# Designing a nanobody against an archaeal pyridoxamine 5'-phosphate oxidase family protein

The surface this nanobody covers is made of two helical stretches and nearby loops, where charged side chains lie beside small nonpolar patches. It belongs to a pyridoxamine 5'-phosphate oxidase family protein from a Candidatus Bathyarchaeota archaeon.

Target sequence: MNSDRGLFDEAEEKLLLRCSLGRICTIDGGGYPHCVRVDYVYHKGTILVGSLVLRKWHSHLSANPKVAFEIDMYENAENGVFDFRGLMIKGRANLIEDTRQKKEAVALLRAQHPGAPFGTNPVIVGIFPMKRLRWGPWEKIHEP

Starting nanobody: EVQLVESGGGLVQAGGSLRLSCVASGITGGLDKMAWYRQPPGNERDWVATIKGGGIAYADSVKGRFTVSRDNAKNTLYLQMNSLEPEDTATYYCWDFRYVIWGQGTLVTVSS

Backbone model:
């Protein structure tokens, strides 16, 4: 898939791997943005989102697969710099229906979210990044 | 600098047990967000177990046989592996979610 061509640099990938919660923004039937907080996992250039049940925002994707996805920090780093880095991603998203791909996604999500309930038939969304924008003290945060 | 060092691997017969250790140095937040992975020969790394926040989860292939635990006084994460099978043969790695860092790995070989 095309999203794995190194859109993110090393620091951006580390942030995607470190965070567990993000916000997906879809376009609803009235043309309004619809933004919800989701559990996610980053894997090989894609963002996987799991839900216990089908939610309203999943239905938005069939009409308009364009999405935004956002993660951020809001805490002190070990070097004393206040870490307010953010990363906003624009891309396309779709439901993952293939049973094998869903099983693999669930395993990745369980690794990141050991307490999250995904049930026996979870709803899995793949987000495929195309563009990104960032802010905050990326050069001043030193990852150990 | 944060470093993770695994130990406790070795050769064991099927049905046996091993306890792996992952000693962390340079960590200021404790061992609250850690995982074990393994890489079978010639294969990709597979998730084994996670301890993160208030939750503990295991891959289906090891559930009931493996137990993750930690000793914060020693900055050490453990993986107790019981009822070992040849399919458990792999290099085992610990992973820190906060620092996004791997350990160097410890080899476990389970003979039939």
């Amino acid at each position: 898939m095309n999203s794995d061509r190194g859109l993110f640099d090393e620091a951006e990938e580390k942030l995607l791997l470190r965070c567990s919660l993000g916000r997906i923004c879809t376009i609803d039937g009235g043309g309004y943005p619809h933004c919800v907080r989701v559990d996610y996992v980053y894997h090989k250039g894609t963002i996987l989102v799991g839900s216990l049940v089908l939610r309203k925002w999943h239905s938005h994707l069939s009409a308009n697969p364009k999405v935004a996805f956002e993660i951020d920090m809001y805490e002190n780093a070990e070097n004393g710099v206040f870490d307010f880095r953010g990363l906003m991603i624009k891309g396309r998203a779709n439901l993952i229906e293939d049973t094998r791909q869903k099983k693999e996604a669930v395993a990745l999500l369980r690794a990141q979210h050991p307490g999250a309930p995904f049930g026996t038939n979870p709803v899995i969304v793949g987000i495929f990044p195309m563009k990104r924008l960032r802010w905050g003290p990326w050069e001043k945060i030193h990852e150990p | 600098e944060v470093q993770l060092v695994e130990s406790g691997g070795g050769l064991v017969q099927a049905g046996g047990s091993l306890r792996l250790s992952c000693v962390a140095s340079g960590i200021t937040g404790g061992l609250d967000k850690m995982a074990w992975y393994r890489q079978p020969p010639g294969n990709e790394r597979d998730w084994v177990a996670t301890i993160k926040g208030g939750g503990i989860a295991y891959a289906d292939s090891v559930k009931g046989r493996f137990t993750v635990s930690r000793d914060n006084a020693k900055n050490t994460l453990y993986l107790q592996m019981n009822s070992l099978e040849p399919e458990d043969t792999a290099t085992y790695y610990c992973w820190d979610f906060r620092y996004v860092i791997w350990g160097q790995g410890t080899l476990v070989t389970v003979s039939s």

Residues are numbered sequentially along each chain, not by an antibody scheme. The target's helices contribute K14, L17, R18, A107, R110, A111 and Q112, and its loops add S20, K44, E78, P114 and G115. Every structure and every shift in binding described here is computed, not measured.

1. What does R98→G, in the binder's CDR3 loop, do to the starting design? Result: The variant is predicted to bind far worse. The arginine sits near the target's R18, a like charge, so removing it might seem helpful, yet glycine leaves no reliable binding pose. Losing the side chain may make the loop too flexible.

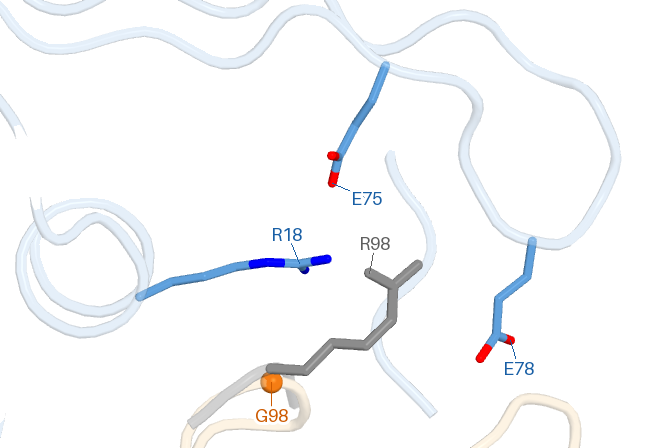
R98→G near target R18, E75 and E78, with the old side chain gray, the new one orange and target residues blue. Dashes in these pictures mark polar contacts in a single prediction; the text follows the consensus of the predictions, so the two can differ.

2. How does Y99→P, next along CDR3, compare with the start? Result: The predicted effect is strongly negative. Tyrosine hydrogen-bonds to target E78 and rests against E78 and P144, whereas the proline variant cannot be placed with confidence. Proline lacks the aromatic ring and hydroxyl and constrains the backbone, any of which could matter.

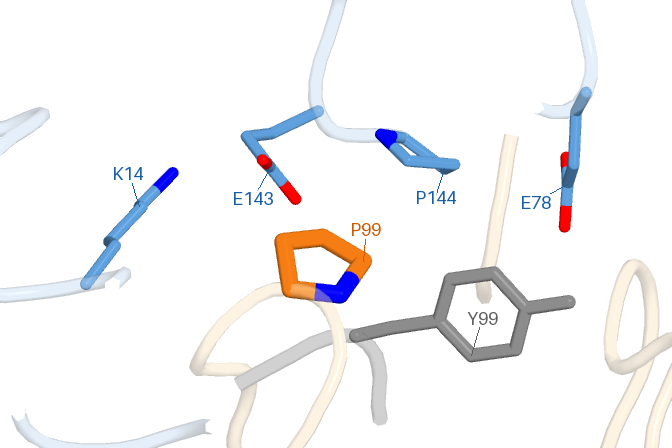
Y99→P laid onto the earlier design's pose, with target K14, E78, E143 and P144.

3. What follows from V100→Q, also in CDR3? Result: It scores far below the starting design. Valine nestles against target K14, L17 and R18, and with glutamine the pose becomes uncertain. The leucine and the carbon stems of the charged residues probably form a greasy patch that suits valine better than a polar amide.

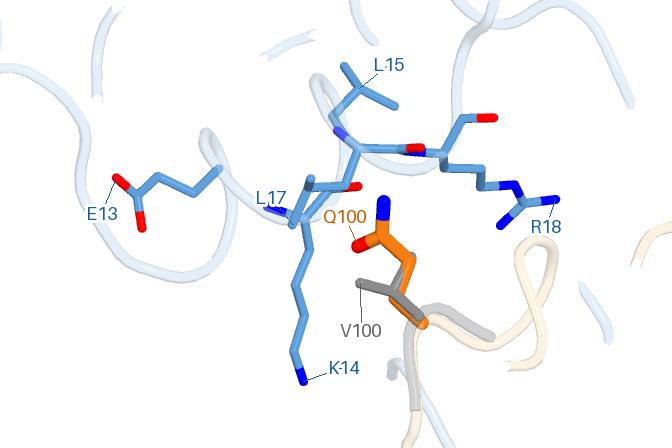
V100→Q laid onto the earlier design's pose, with target K14, L17 and R18.

4. In CDR2, what is the effect of K52→I? Result: Binding is predicted to be much weaker. Lysine only grazes target P114, yet isoleucine yields no dependable pose. So slight a contact does not explain the loss.

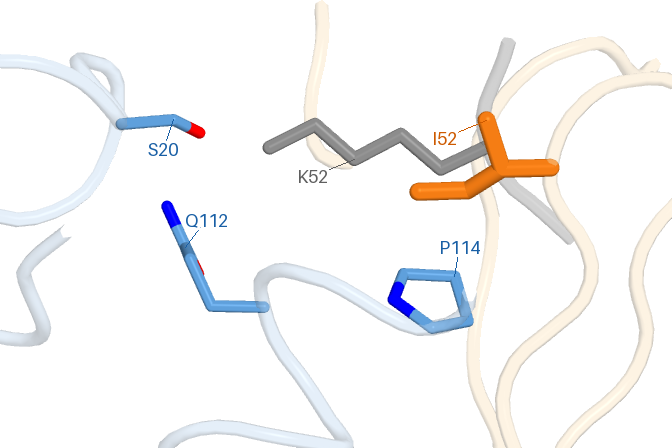
K52→I beside target S20, Q112 and P114.

5. How does G55→A in CDR2 fare? Result: This variant is predicted to bind better and becomes the best design so far. Glycine merely brushes target P114 and G115, while alanine settles against P114. Its methyl group plausibly supplies a small nonpolar surface to meet the proline ring.

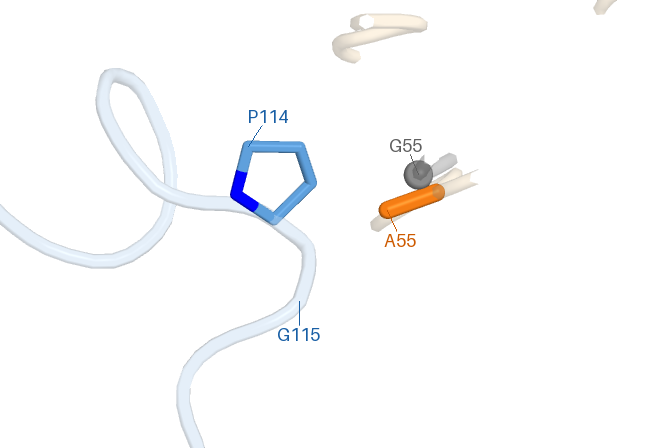
G55→A beside target P114 and G115.

6. With A55 in place, what does K52→E do? Result: It is predicted to destabilize the complex greatly. In the best design so far, K52 hydrogen-bonds to target S20 and the backbone of Q112, and lies against P114. Glutamate gives no trustworthy pose. Like isoleucine, its side chain cannot donate hydrogen bonds or supply a positive charge, which may account for both results.

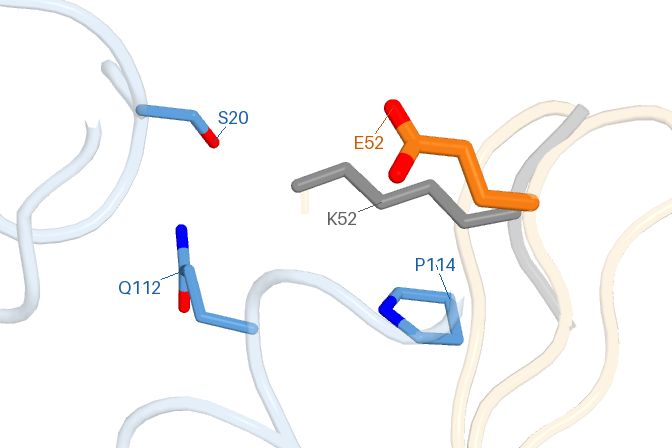
K52→E laid onto the earlier design's pose, with target S20, Q112 and P114.

7. What comes of reversing a CDR1 charge with D32→K? Result: The predicted effect is positive, and K32 is carried forward with A55. Neither residue at position 32 holds a steady contact with the target. However, binder K33 takes over the hydrogen bonds to target S20 and the Q112 backbone and leans on Q112, while K52 gives up those bonds and its contact with P114. The benefit may therefore come indirectly, through rearranged loops.

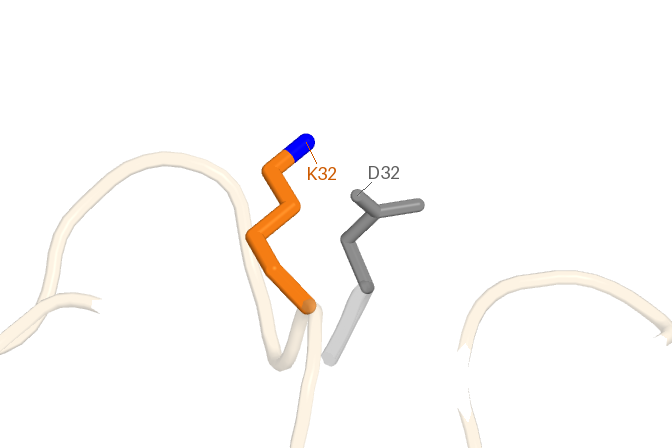
D32→K, with no target residue close enough to draw.

8. Does M34→I in CDR1 alter the prediction? Result: The variant scores about level with the best design so far, so M34 stays. Neither side chain steadily touches the target. Elsewhere, binder K63 approaches the like-charged target R110 and binder T50 stops packing against A111, with no clear net effect.

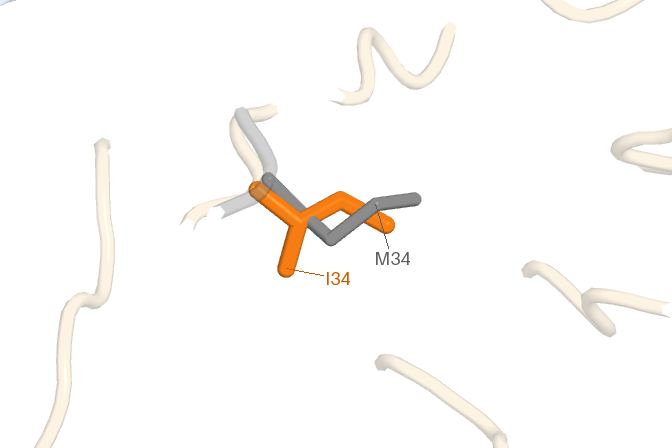
M34→I, with no target residue near enough to show.

9. How does the complex respond to A57→W in CDR2? Result: The variant is predicted to bind far more weakly. Alanine fits against target P114, and tryptophan leaves no convincing pose. The bulky indole probably has no room where CDR2 meets the proline.

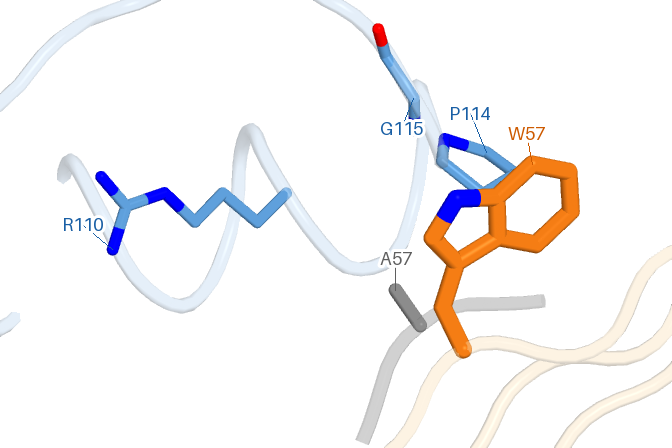
A57→W near target R110, P114 and G115.

10. What about the neighbouring change I56→Y? Result: Predicted binding is essentially unchanged, and I56 stays. Isoleucine skims target P114, and tyrosine only skims P114 and G115, suggesting that this side chain points mostly away from the interface. Binder K63 again nears target R110, and binder K33 no longer leans on Q112.

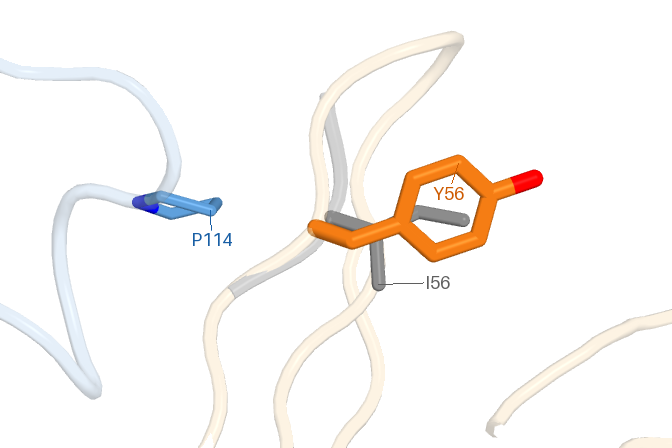
I56→Y beside target P114.

11. What happens with K33→T in CDR1? Result: It scores far below the best design so far. Lysine hydrogen-bonds to target S20 and the Q112 backbone and rests on Q112, while the threonine variant has no reliable placement. Threonine is probably too short to reach these partners.

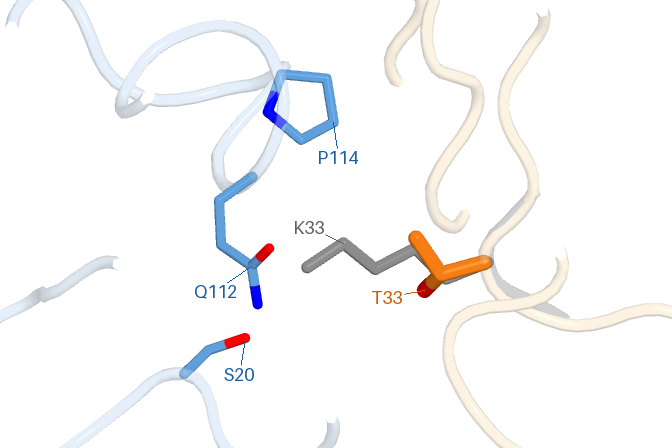
K33→T laid onto the earlier design's pose, with target S20, Q112 and P114.

12. Back in CDR3, how does R98→Y compare? Result: The predicted effect is roughly neutral, so R98 stays. By now the arginine's backbone hydrogen-bonds to target R18. Tyrosine keeps that bond, lies against R18 and hydrogen-bonds to target E75, without a clear gain. Taken with the earlier glycine variant, this suggests that a substantial side chain matters more here than its charge.

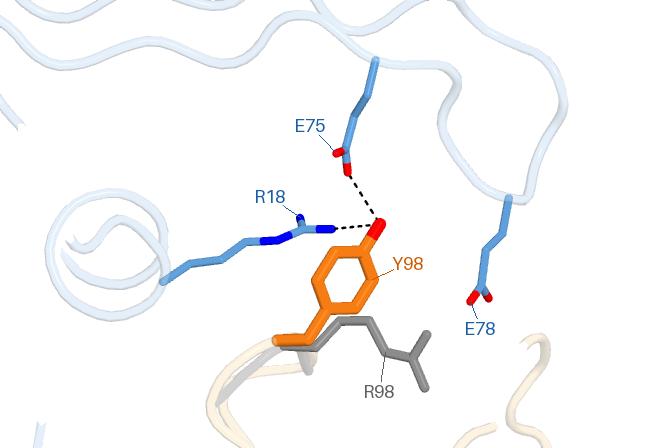
R98→Y near target R18, E75 and E78.

13. What does G54→S in CDR2 do? Result: It is predicted to stabilize the complex, and S54 joins K32 and A55 in the best design so far. Neither glycine nor serine steadily contacts the target, and binder K33 loses its packing against Q112, so the contacts do not explain the gain. A less flexible CDR2 is one possibility.

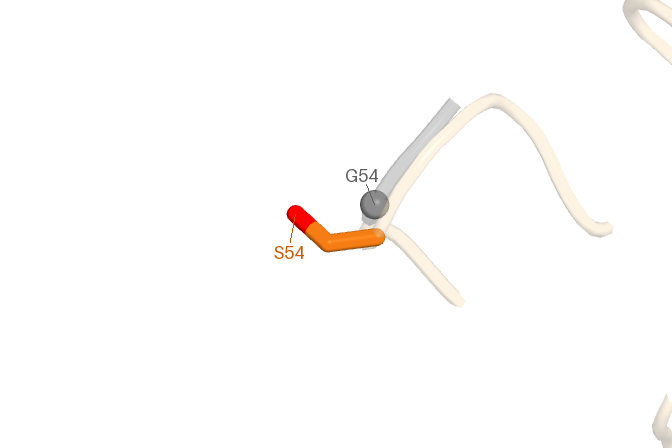
G54→S, with no target residue within drawing distance.

14. How does Y99→W in CDR3 fare? Result: The variant is predicted to bind worse and is set aside. Tyrosine lies against target E78 and hydrogen-bonds to it, whereas tryptophan touches E78 and P144 but lacks the bond. As with proline, losing the tyrosine hydroxyl probably has a cost, though keeping an aromatic ring may soften it.

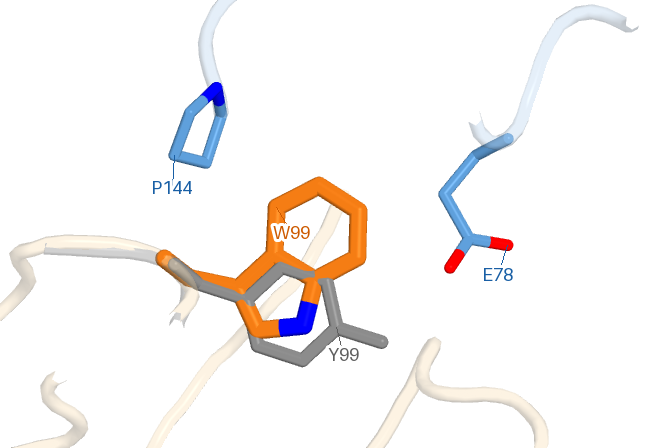
Y99→W beside target E78 and P144.

15. What is the effect of adding a charge to CDR2 with S54→D? Result: The variant scores about the same, and S54 stays. Aspartate, like serine, has no lasting contact with the target. This fits the idea that replacing glycine matters more than which small polar residue replaces it.

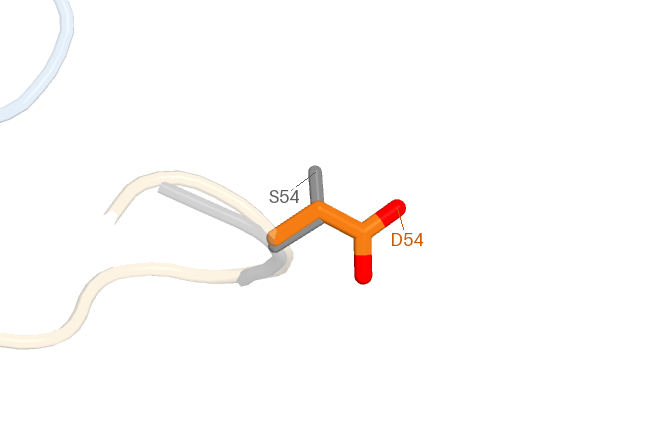
S54→D, with no target residue close enough to appear.

16. How does K33→Q in CDR1 compare? Result: The predicted effect is negative, so K33 stays. Glutamine keeps lysine's hydrogen bond to the target's Q112 backbone but loses the one to S20, while binder K52 returns to P114. A long hydrogen-bond donor seems to do part of lysine's job, which would explain a milder loss than with threonine.

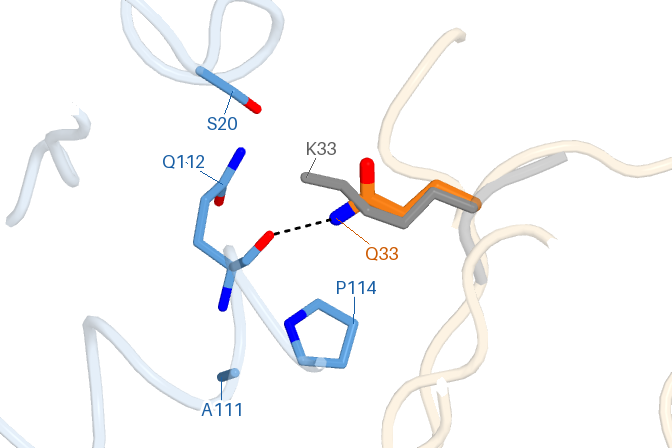
K33→Q near target S20, A111, Q112 and P114.

17. What follows from Y58→R in CDR2? Result: It is predicted to bind about as well, and Y58 is retained. Both residues hydrogen-bond to target R110 through their own backbone, which probably explains why the side chain can be exchanged.

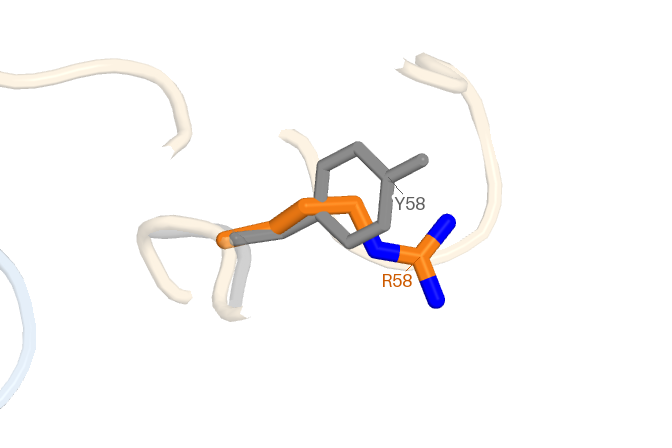
Y58→R, with no target residue drawn.

The best design overall combines D32→K, G54→S and G55→A. It is predicted to bind far better than the start, although its modelled interface is only moderately confident.

Final nanobody: EVQLVESGGGLVQAGGSLRLSCVASGITGGLKKMAWYRQPPGNERDWVATIKGSAIAYADSVKGRFTVSRDNAKNTLYLQMNSLEPEDTATYYCWDFRYVIWGQGTLVTVSS

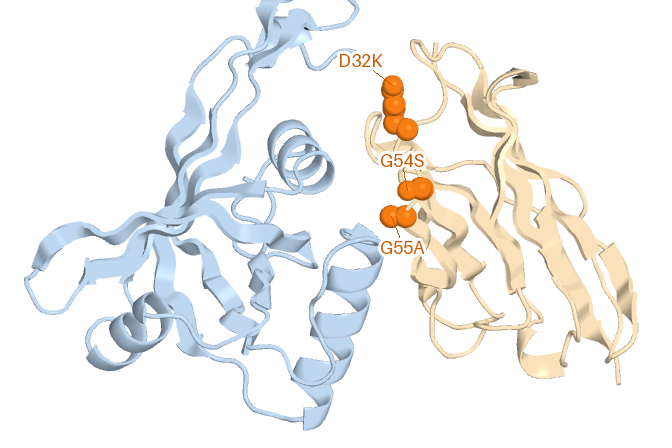
The whole final complex, with the target pale blue, the binder pale orange and the side chains that differ from the start as orange spheres.

Around target P114, the predictions favor small nonpolar side chains: alanine at binder positions 55 and 57, alongside T50, which also hydrogen-bonds to the backbone of target A111. They favor lysine at 33 to reach target S20 and the Q112 backbone. Lysine at 32 and a small polar residue at 54 appear to help indirectly.

In CDR3, the predictions favor valine at 100 against target K14, L17 and R18, tyrosine at 99 to hydrogen-bond with target E78, and a large residue such as arginine or tyrosine at 98. In the final model, E78 also forms a salt bridge with binder R98 and a hydrogen bond with binder T28. The framework contributes W47 against target R110 and A111, and salt bridges from E44 to target K44 and from D60 to target R110. No variant tests these framework residues, T28 or T50.

Binder positions 34, 56 and 58 tolerate the changes tried. The predictions argue against great bulk at 57, glycine at 98, proline or tryptophan at 99, a polar amide at 100, and threonine or glutamine at 33. They also favor keeping lysine at 52, though both changes there precede the shift of its hydrogen bonds to K33.